Q: The target is a putative nickel-responsive regulator from Archaea.

Target sequence: MLYCCQKRKLLVTVLNDTERFSVSINRSLLKRFDEAIRERKYKNRSKAIRDLIREFLIEREWEKAEGEVMGALTLLYDHETGNIIQRLLTIQHERFRNIISTMHIHLDEHNCMEVIAIKGLPHEVKEIAYSLISCRGVKHGKLVMTSLGKEIT

Starting minibinder sequence: GPSEEERRRLEFRLRAIEIMMRAVADRFSSVSRRMGGSPRGRRILRKLSEALNQLLERAREVLRRLAQ

Structure prediction before any mutation:
């Protein structure tokens, strides 16, 4: 009996890791939100909201950080555009102490992606990321920030 | 097994791999949403999946060394 009850509690804990809630939102605001997530091809509101919550919590953690943090920057560019590779390497060399690791991914003929792990104080990581994103020839860039010691699911 | 300094270095590398995987996975999700039904989109997704697998193998090696 006791063993059976403990098994049921464990099973319920494993299966029930999600919570539901509801909110009241101005109709006009919600319409604008739904249109935006549809344009970005989100599967549903729940996915979009979870992503926003994760981003908010991570950004708040970085605002309060007094030590080094880590981020990953993805850059999209065409390797045949001017001296883009040399310009990117120059910036990374200037900040070599902050660059932990890189990975180059050849997506197709005109699209290369660079993934760059960056460490430092929050403002340093953001400054390095934005200097790379601003480099002429970069089509797209995004800094993915991570939590400082706790995983955010 | 690894010294305390080597252990810290390995844990630092593992964290870097983790965040790089998250960045690649985020790109994968974006491409899947926007282009997942097209042949070009599927080719890009295959490249991103290969990159995730490479990062996973790097993580497995680091974890193996930490377990020594």
């Amino acid at each position: 009996m006791l063993y059976c009850c403990q098994k049921r509690k464990l099973l319920v804990t494993v299966l029930n890791d999600t919570e539901r809630f509801s909110v009241s939102i101005n109709r006009s605001l919600l319409k604008r939100f739904d249109e935006a997530i549809r344009e970005r091809k989100y599967k549903n509101r729940s996915k979009a909201i979870r992503d926003l919550i994760r981003e908010f919590l991570i950004e708040r953690e970085w605002e309060k950080a007094e030590g080094e943090v880590m981020g990953a920057l993805t850059l999209l560019y065409d390797h045949e555009t001017g001296n883009i590779i040399q310009r990117l390497l120059t910036i990374q060399h200037e900040r070599f102490r902050n660059i932990i690791s890189t990975m180059h991914i050849h997506l197709d003929e005109h699209n290369c992606m660079e993934v760059i792990a960056i460490k430092g104080l929050p403002h340093e990581v953001k400054e390095i990321a934005y200097s790379l994103i601003s480099c002429r020839g970069v089509k797209h860039g995004k800094l993915v920030m991570t939590s400082l010691g706790k995983e955010i699911t | 097994g690894p010294s305390e300094e080597e252990r810290r270095r390995l844990e630092f590398r593992l964290r870097a791999i983790e965040i790089m995987m998250r960045a690649v996975a985020d790109r994968f999700s974006s491409v899947s949403r926007r282009m997942g039904g097209s042949p070009r989109g599927r080719r890009i997704l295959r490249k991103l999946s290969e990159a995730l697998n490479q990062l996973l193998e790097r993580a497995r090696e680091v974890l193996r060394r930490l377990a020594q």

A: Every structure and binding outcome discussed here comes from computation, not from experimental measurement.

Q: What does L55→I do, in the binder's second helix?

A: Predicted affinity is essentially unchanged. Isoleucine lies against the target's M103 just as leucine does, although the binder's Q54 loses its contact with that methionine. Either hydrophobic shape seems to serve, and the starting design remains the current lead.

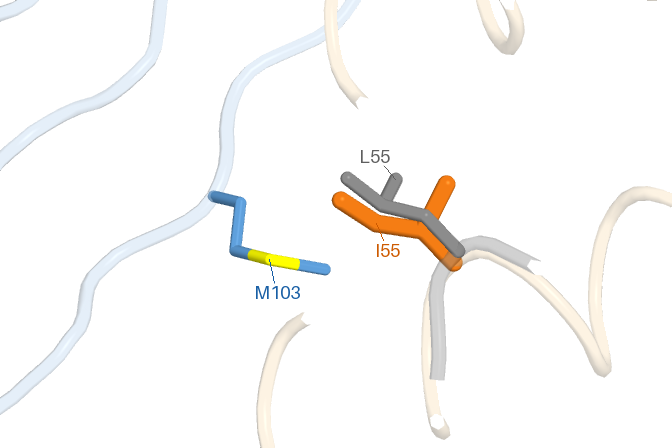
L55→I beside target M103, with the old side chain in gray, the new one in orange and target residues in blue. Here and below, any dashes link polar atoms that lie close in one sampled model; some don't hold up in repeat predictions, and the text doesn't count them.

Q: And F12→I, in the first helix?

A: This substitution is predicted to improve binding. Phenylalanine touches the target's M70, I100 and K119, and isoleucine keeps I100 and K119. The binder's A16 now reaches M70, while its R58 gains target M103. A smaller side chain may let the helices settle more closely. This mutant becomes the current lead.

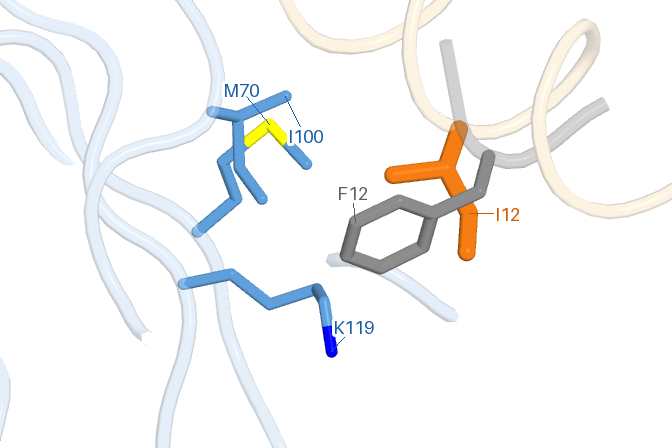
F12→I with target M70, I100 and K119.

Q: How does M20→F fare?

A: Predicted affinity is much lower. Phenylalanine meets the same target strand residues as methionine: S101, T102, M103, V115 and A117. However, the binder shifts, gaining contacts elsewhere while its A16 leaves target M70 and I100 and its I12 leaves K119. The rigid ring probably cannot fit where the flexible chain does. M20 stays.

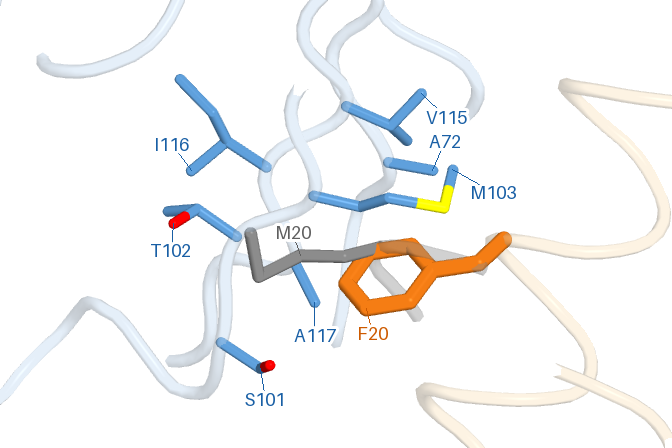
M20→F with target S101, T102, M103, V115 and A117.

Q: What about A51→L, in the second helix?

A: The predicted effect is negative. Alanine rests on the target's I105, and leucine reaches M103 as well, but the binder's R58 loses its hydrogen bonds to target S101 and the T102 backbone. The added bulk may prop the helix away from the strand, so alanine is kept.

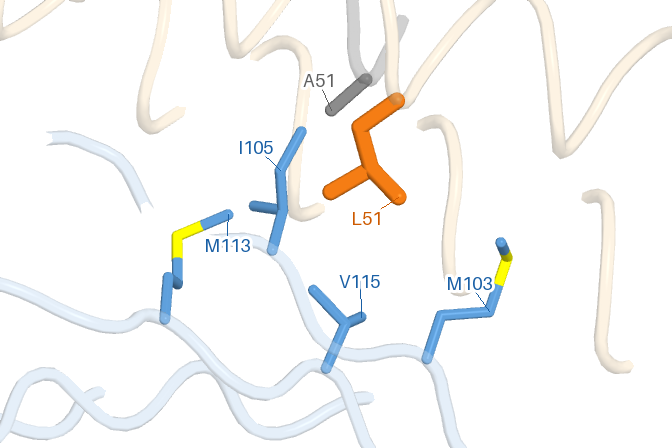
A51→L with target M103, I105, M113 and V115.

Q: What happens with A16→Q, in the first helix?

A: This mutant is expected to be a far weaker binder, and no reliable bound arrangement emerges. In the current lead, A16 nestles against the target's hydrophobic M70 and I100. That spot likely offers neither room for glutamine nor partners for its polar amide. The substitution is dropped.

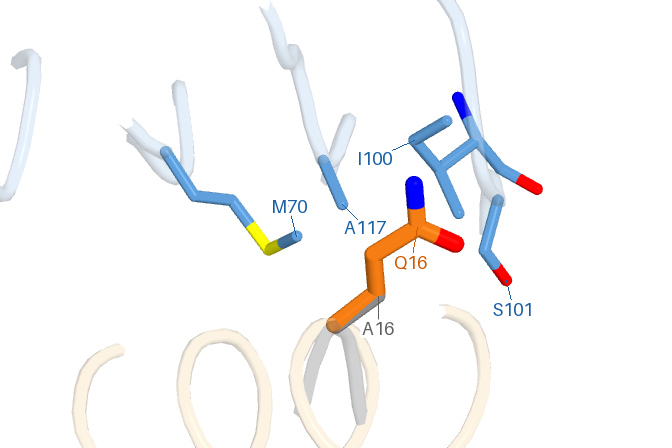
A16→Q laid onto the earlier design's pose, with target M70, I100, S101 and A117.

Q: And M20→A?

A: It is predicted to impair binding severely, leaving the binder's placement uncertain. Methionine spans the target surface from S101 through M103 across to V115 and A117, which a methyl group cannot cover. Taken with the phenylalanine result, this suggests a site that needs filling with the appropriate shape. M20 is retained.

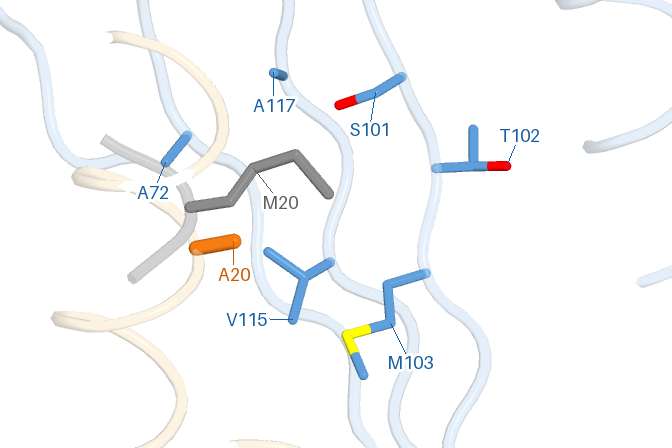
M20→A with target S101, T102, M103, V115 and A117.

Q: What comes of M20→F + R27→Q, both in the first helix?

A: Predicted affinity is lower than the current lead's. Glutamine touches target M113, as arginine does. F20 keeps methionine's partners, but the binder's I12 and A16 lose the same contacts as with M20→F alone. The drop is smaller this time, hinting that R27→Q helps in this background, though the contacts do not show how. Neither substitution is kept.

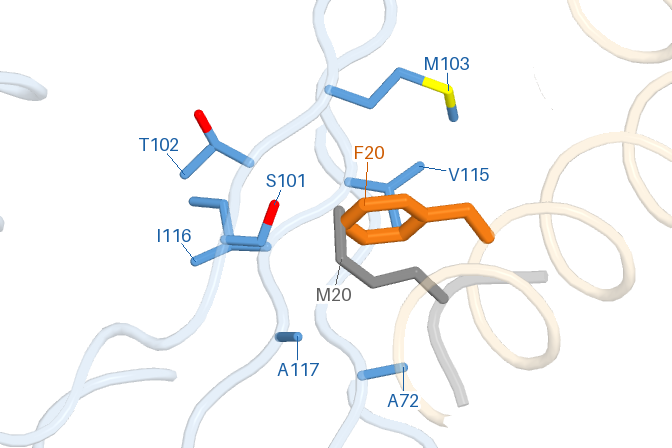
M20→F in the double mutant, with target S101, T102, M103, V115 and A117.

Q: How about L48→A, in the second helix?

A: A weaker binder is expected. Leucine leans on the target's L107, whereas alanine makes no lasting target contact, and the binder's M20 also loses target M103. New contacts from the binder's I19 and F28 apparently do not make up for the missing hydrophobic bulk. L48 stays.

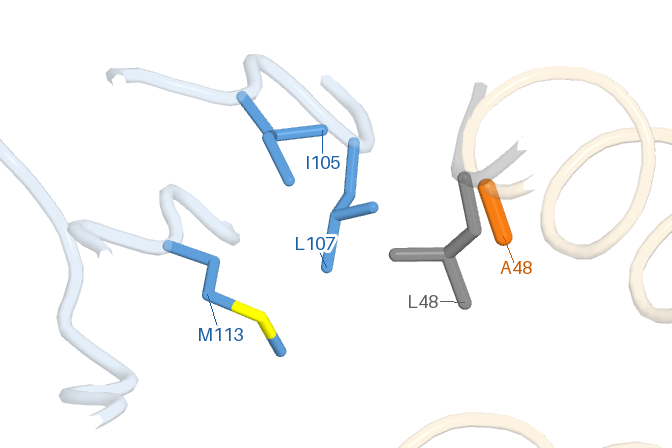
L48→A with target I105, L107 and M113.

Q: What is the result of R40→K + A51→K in the second helix?

A: The predicted effect is strongly negative, and the complex cannot be modelled with confidence. In the current lead, binder R40 forms a salt bridge with target D108, and A51 sits on target I105. Lysine preserves the charge at 40 but brings length and charge to a hydrophobic spot at 51. That makes A51→K the likelier cause, although the pair cannot prove it. Both are discarded.

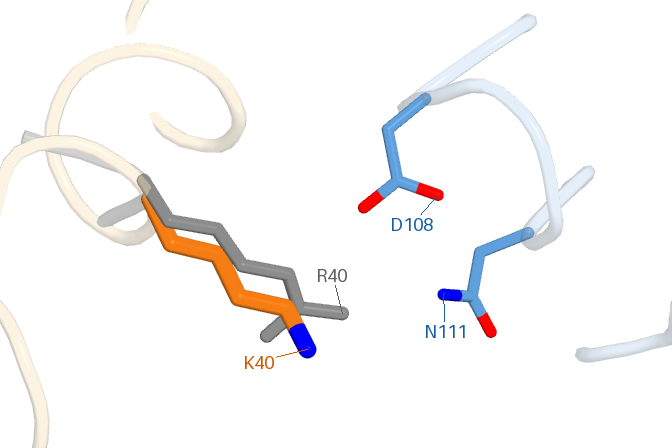
R40→K laid onto the earlier design's pose, with target D108 and N111.

Q: What does I12→L do?

A: Predicted affinity holds about level. Leucine keeps isoleucine's contacts with target I100 and K119 and adds M70, with no evident benefit. A medium-sized aliphatic side chain seems to be what counts here. The current lead keeps I12.

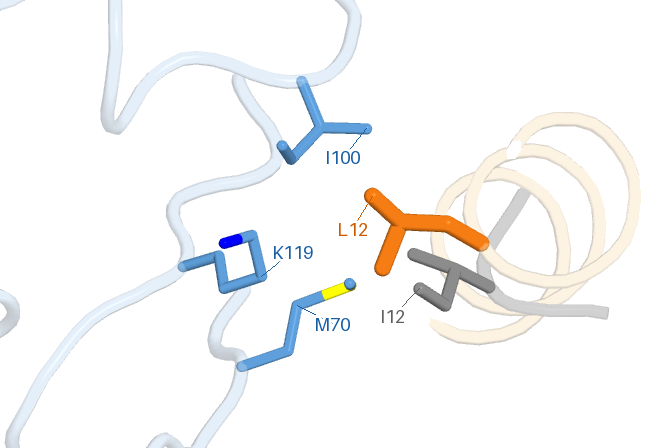
I12→L with target M70, I100 and K119.

Q: And R34→E, in the first helix?

A: The predicted effect is positive. Arginine has no persistent target contact, while glutamate just grazes the target's R40 and K41. The binder's I44 also gains target L107. Removing a positive charge near those basic target residues plausibly relieves repulsion. The current lead now carries F12→I + R34→E.

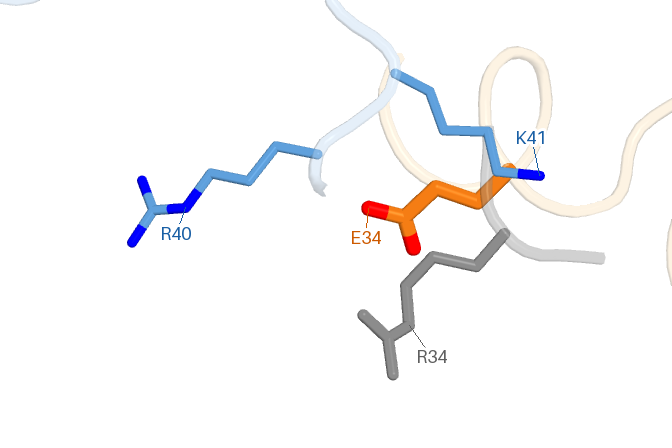
Binder R34→E with target R40 and K41.

Q: What about R40→Q on the binder?

A: The predicted effect is neutral. The salt bridge with target D108 gives way to a glancing contact, so that ion pair seems to contribute little, as is common when water competes for charged groups. The current lead is unchanged.

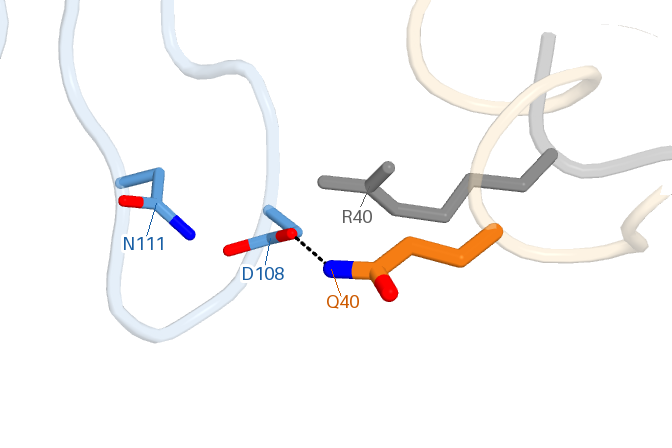
Binder R40→Q with target D108 and N111.

Q: And R40→E at the same position?

A: Again, predicted affinity hardly moves. The salt bridge disappears, glutamate finds no stable target partner, and the binder's I44 loses target L107. Tolerance of even a reversed charge suggests that this side chain can simply point away from target D108. Arginine stays in place.

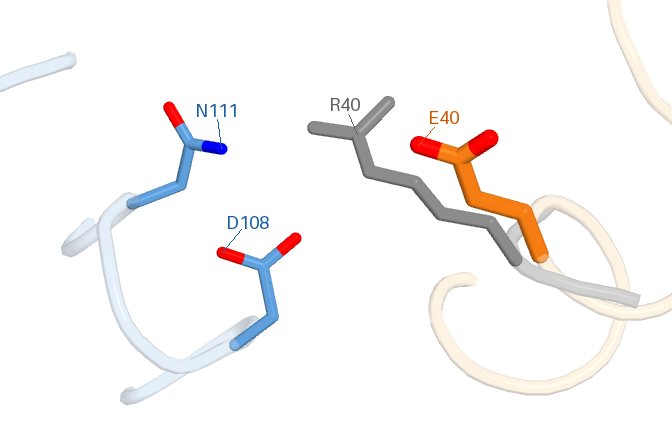
Binder R40→E with target D108 and N111.

Q: How does E34→M compare?

A: It is expected to bind about as well as the current lead. Methionine lies against the target's R40 and K41, which glutamate only brushes. Since a neutral side chain does equally well, the earlier gain probably comes from removing arginine more than from adding a negative charge. E34 is kept.

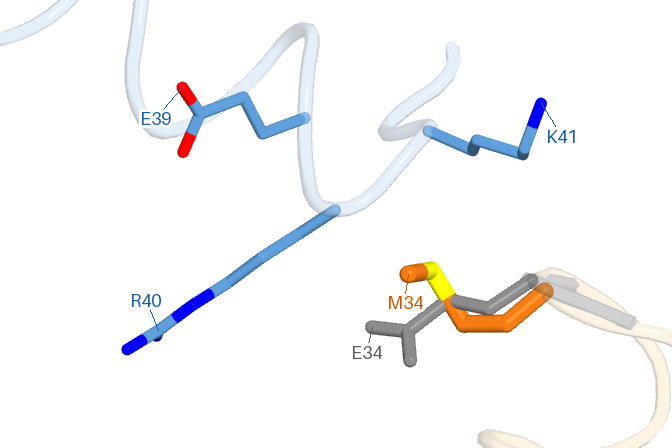
E34→M with target E39, R40 and K41.

Q: What happens with I12→V + A51→V, one in each helix?

A: Together they are predicted to impair binding greatly. V12 only skims target M70, I100 and K119, loosening isoleucine's hold on the latter two. V51 adds target M103 to I105, but the binder's M20 loses M103, and its R58 loses the hydrogen bonds to target S101 and T102, as with A51→L. Too little bulk at 12, too much at 51, or both could be responsible. Neither is carried forward.

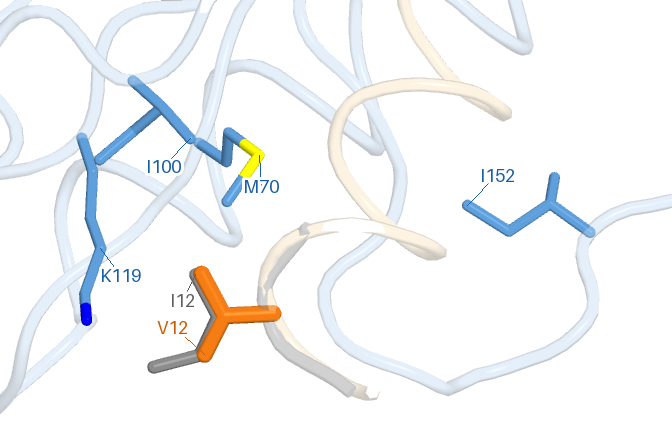
I12→V with target M70, I100 and K119.

Q: And M20→I + L48→Y?

A: Predicted affinity is about the same. Isoleucine keeps target S101, T102, V115 and A117 but gives up M103, while tyrosine adds target I105 to leucine's L107 and M113. Elsewhere, the binder's I19, V24 and A51 gain hydrophobic contacts, I44 loses one, and R33 and R58 each lose hydrogen bonding. Both substitutions may be tolerated, or one may offset the other. The current lead stands.

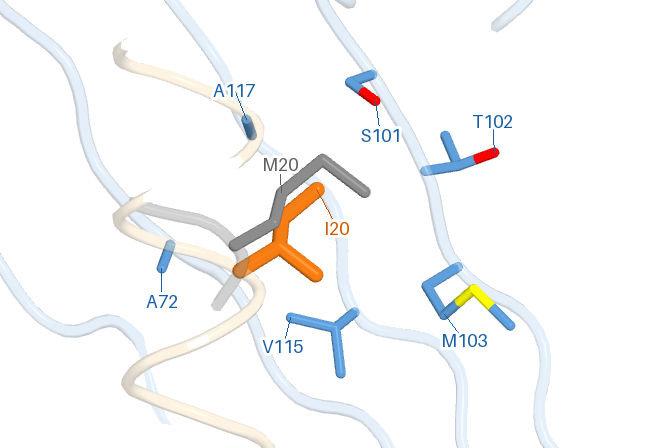
M20→I with target S101, T102, M103, V115 and A117.

Q: What does E11→D do, in the first helix?

A: No appreciable change in binding is predicted. Neither acidic side chain engages the target, so shortening it likely matters little. The binder's I44 loses target L107 at no apparent cost. E11 stays.

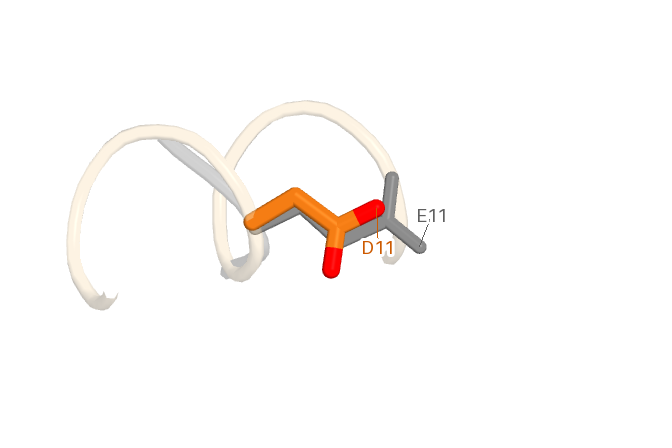
E11→D, with no target residue near enough to be drawn.

Q: What about R27→V + S30→A, both in the first helix?

A: Predicted affinity is higher. Valine takes over arginine's contact with target M113, and neither serine nor alanine at 30 settles against the target. The binder's I19 gains target V144 and M145, while its R15 leaves target M70 and its R33 leaves target R40 and K41. Valine may suit the hydrophobic methionine better, and alanine generally favors a helix more than serine does, but their contributions cannot be separated. This mutant becomes the current lead.

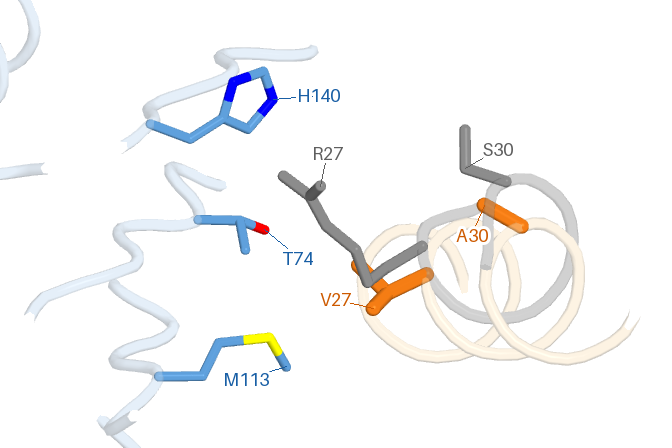
R27→V + S30→A with target T74, M113 and H140.

Q: Which design comes out best overall?

A: The one carrying F12→I + R27→V + S30→A + R34→E. It is expected to be a far stronger binder than the starting design, and its interface is modelled with confidence.

Final sequence: GPSEEERRRLEIRLRAIEIMMRAVADVFSAVSREMGGSPRGRRILRKLSEALNQLLERAREVLRRLAQ

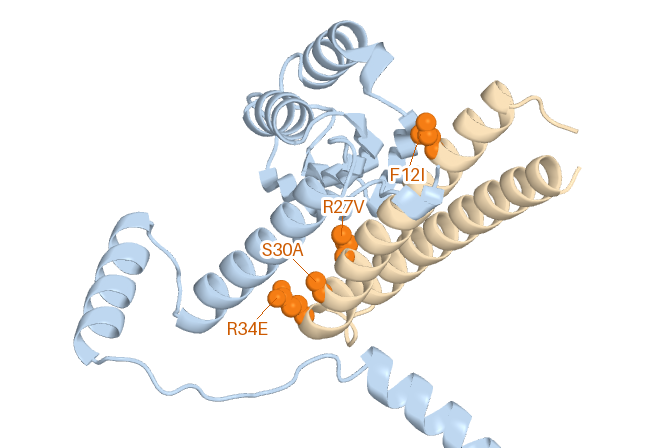
The whole final complex, with the target in pale blue, the binder in pale orange and side chains that differ from the start as orange spheres.

Q: What does this target want from a binder?

A: The predictions favor two helices fitted closely to a largely hydrophobic face of the target's strands. On the binder's first helix, they favor isoleucine or leucine at 12 against target I100 and K119, and a small alanine at 16 against M70 and I100. Methionine at 20 covers target S101, T102, M103, V115 and A117, with isoleucine tolerated there at least alongside Y48. Binder I19, never varied, lies across target M70 to A72 and V144 to T146. Valine at 27 against target M113 is favored together with alanine at 30, and glutamate or methionine is preferred to arginine at 34, near the target's R40 and K41.

On the second helix, the predictions favor a large hydrophobic side chain at 48 against target L107 and M113, alanine at 51 against I105, and leucine or isoleucine at 55 against M103. Binder R58 adds hydrogen bonds to target S101 and the T102 backbone, while the salt bridge from binder R40 to target D108 appears dispensable.

They disfavor glutamine at 16, phenylalanine or alanine at 20, alanine at 48 and extra bulk at 51. Across these mutants, matching the space available does more for predicted binding than simply adding contacts.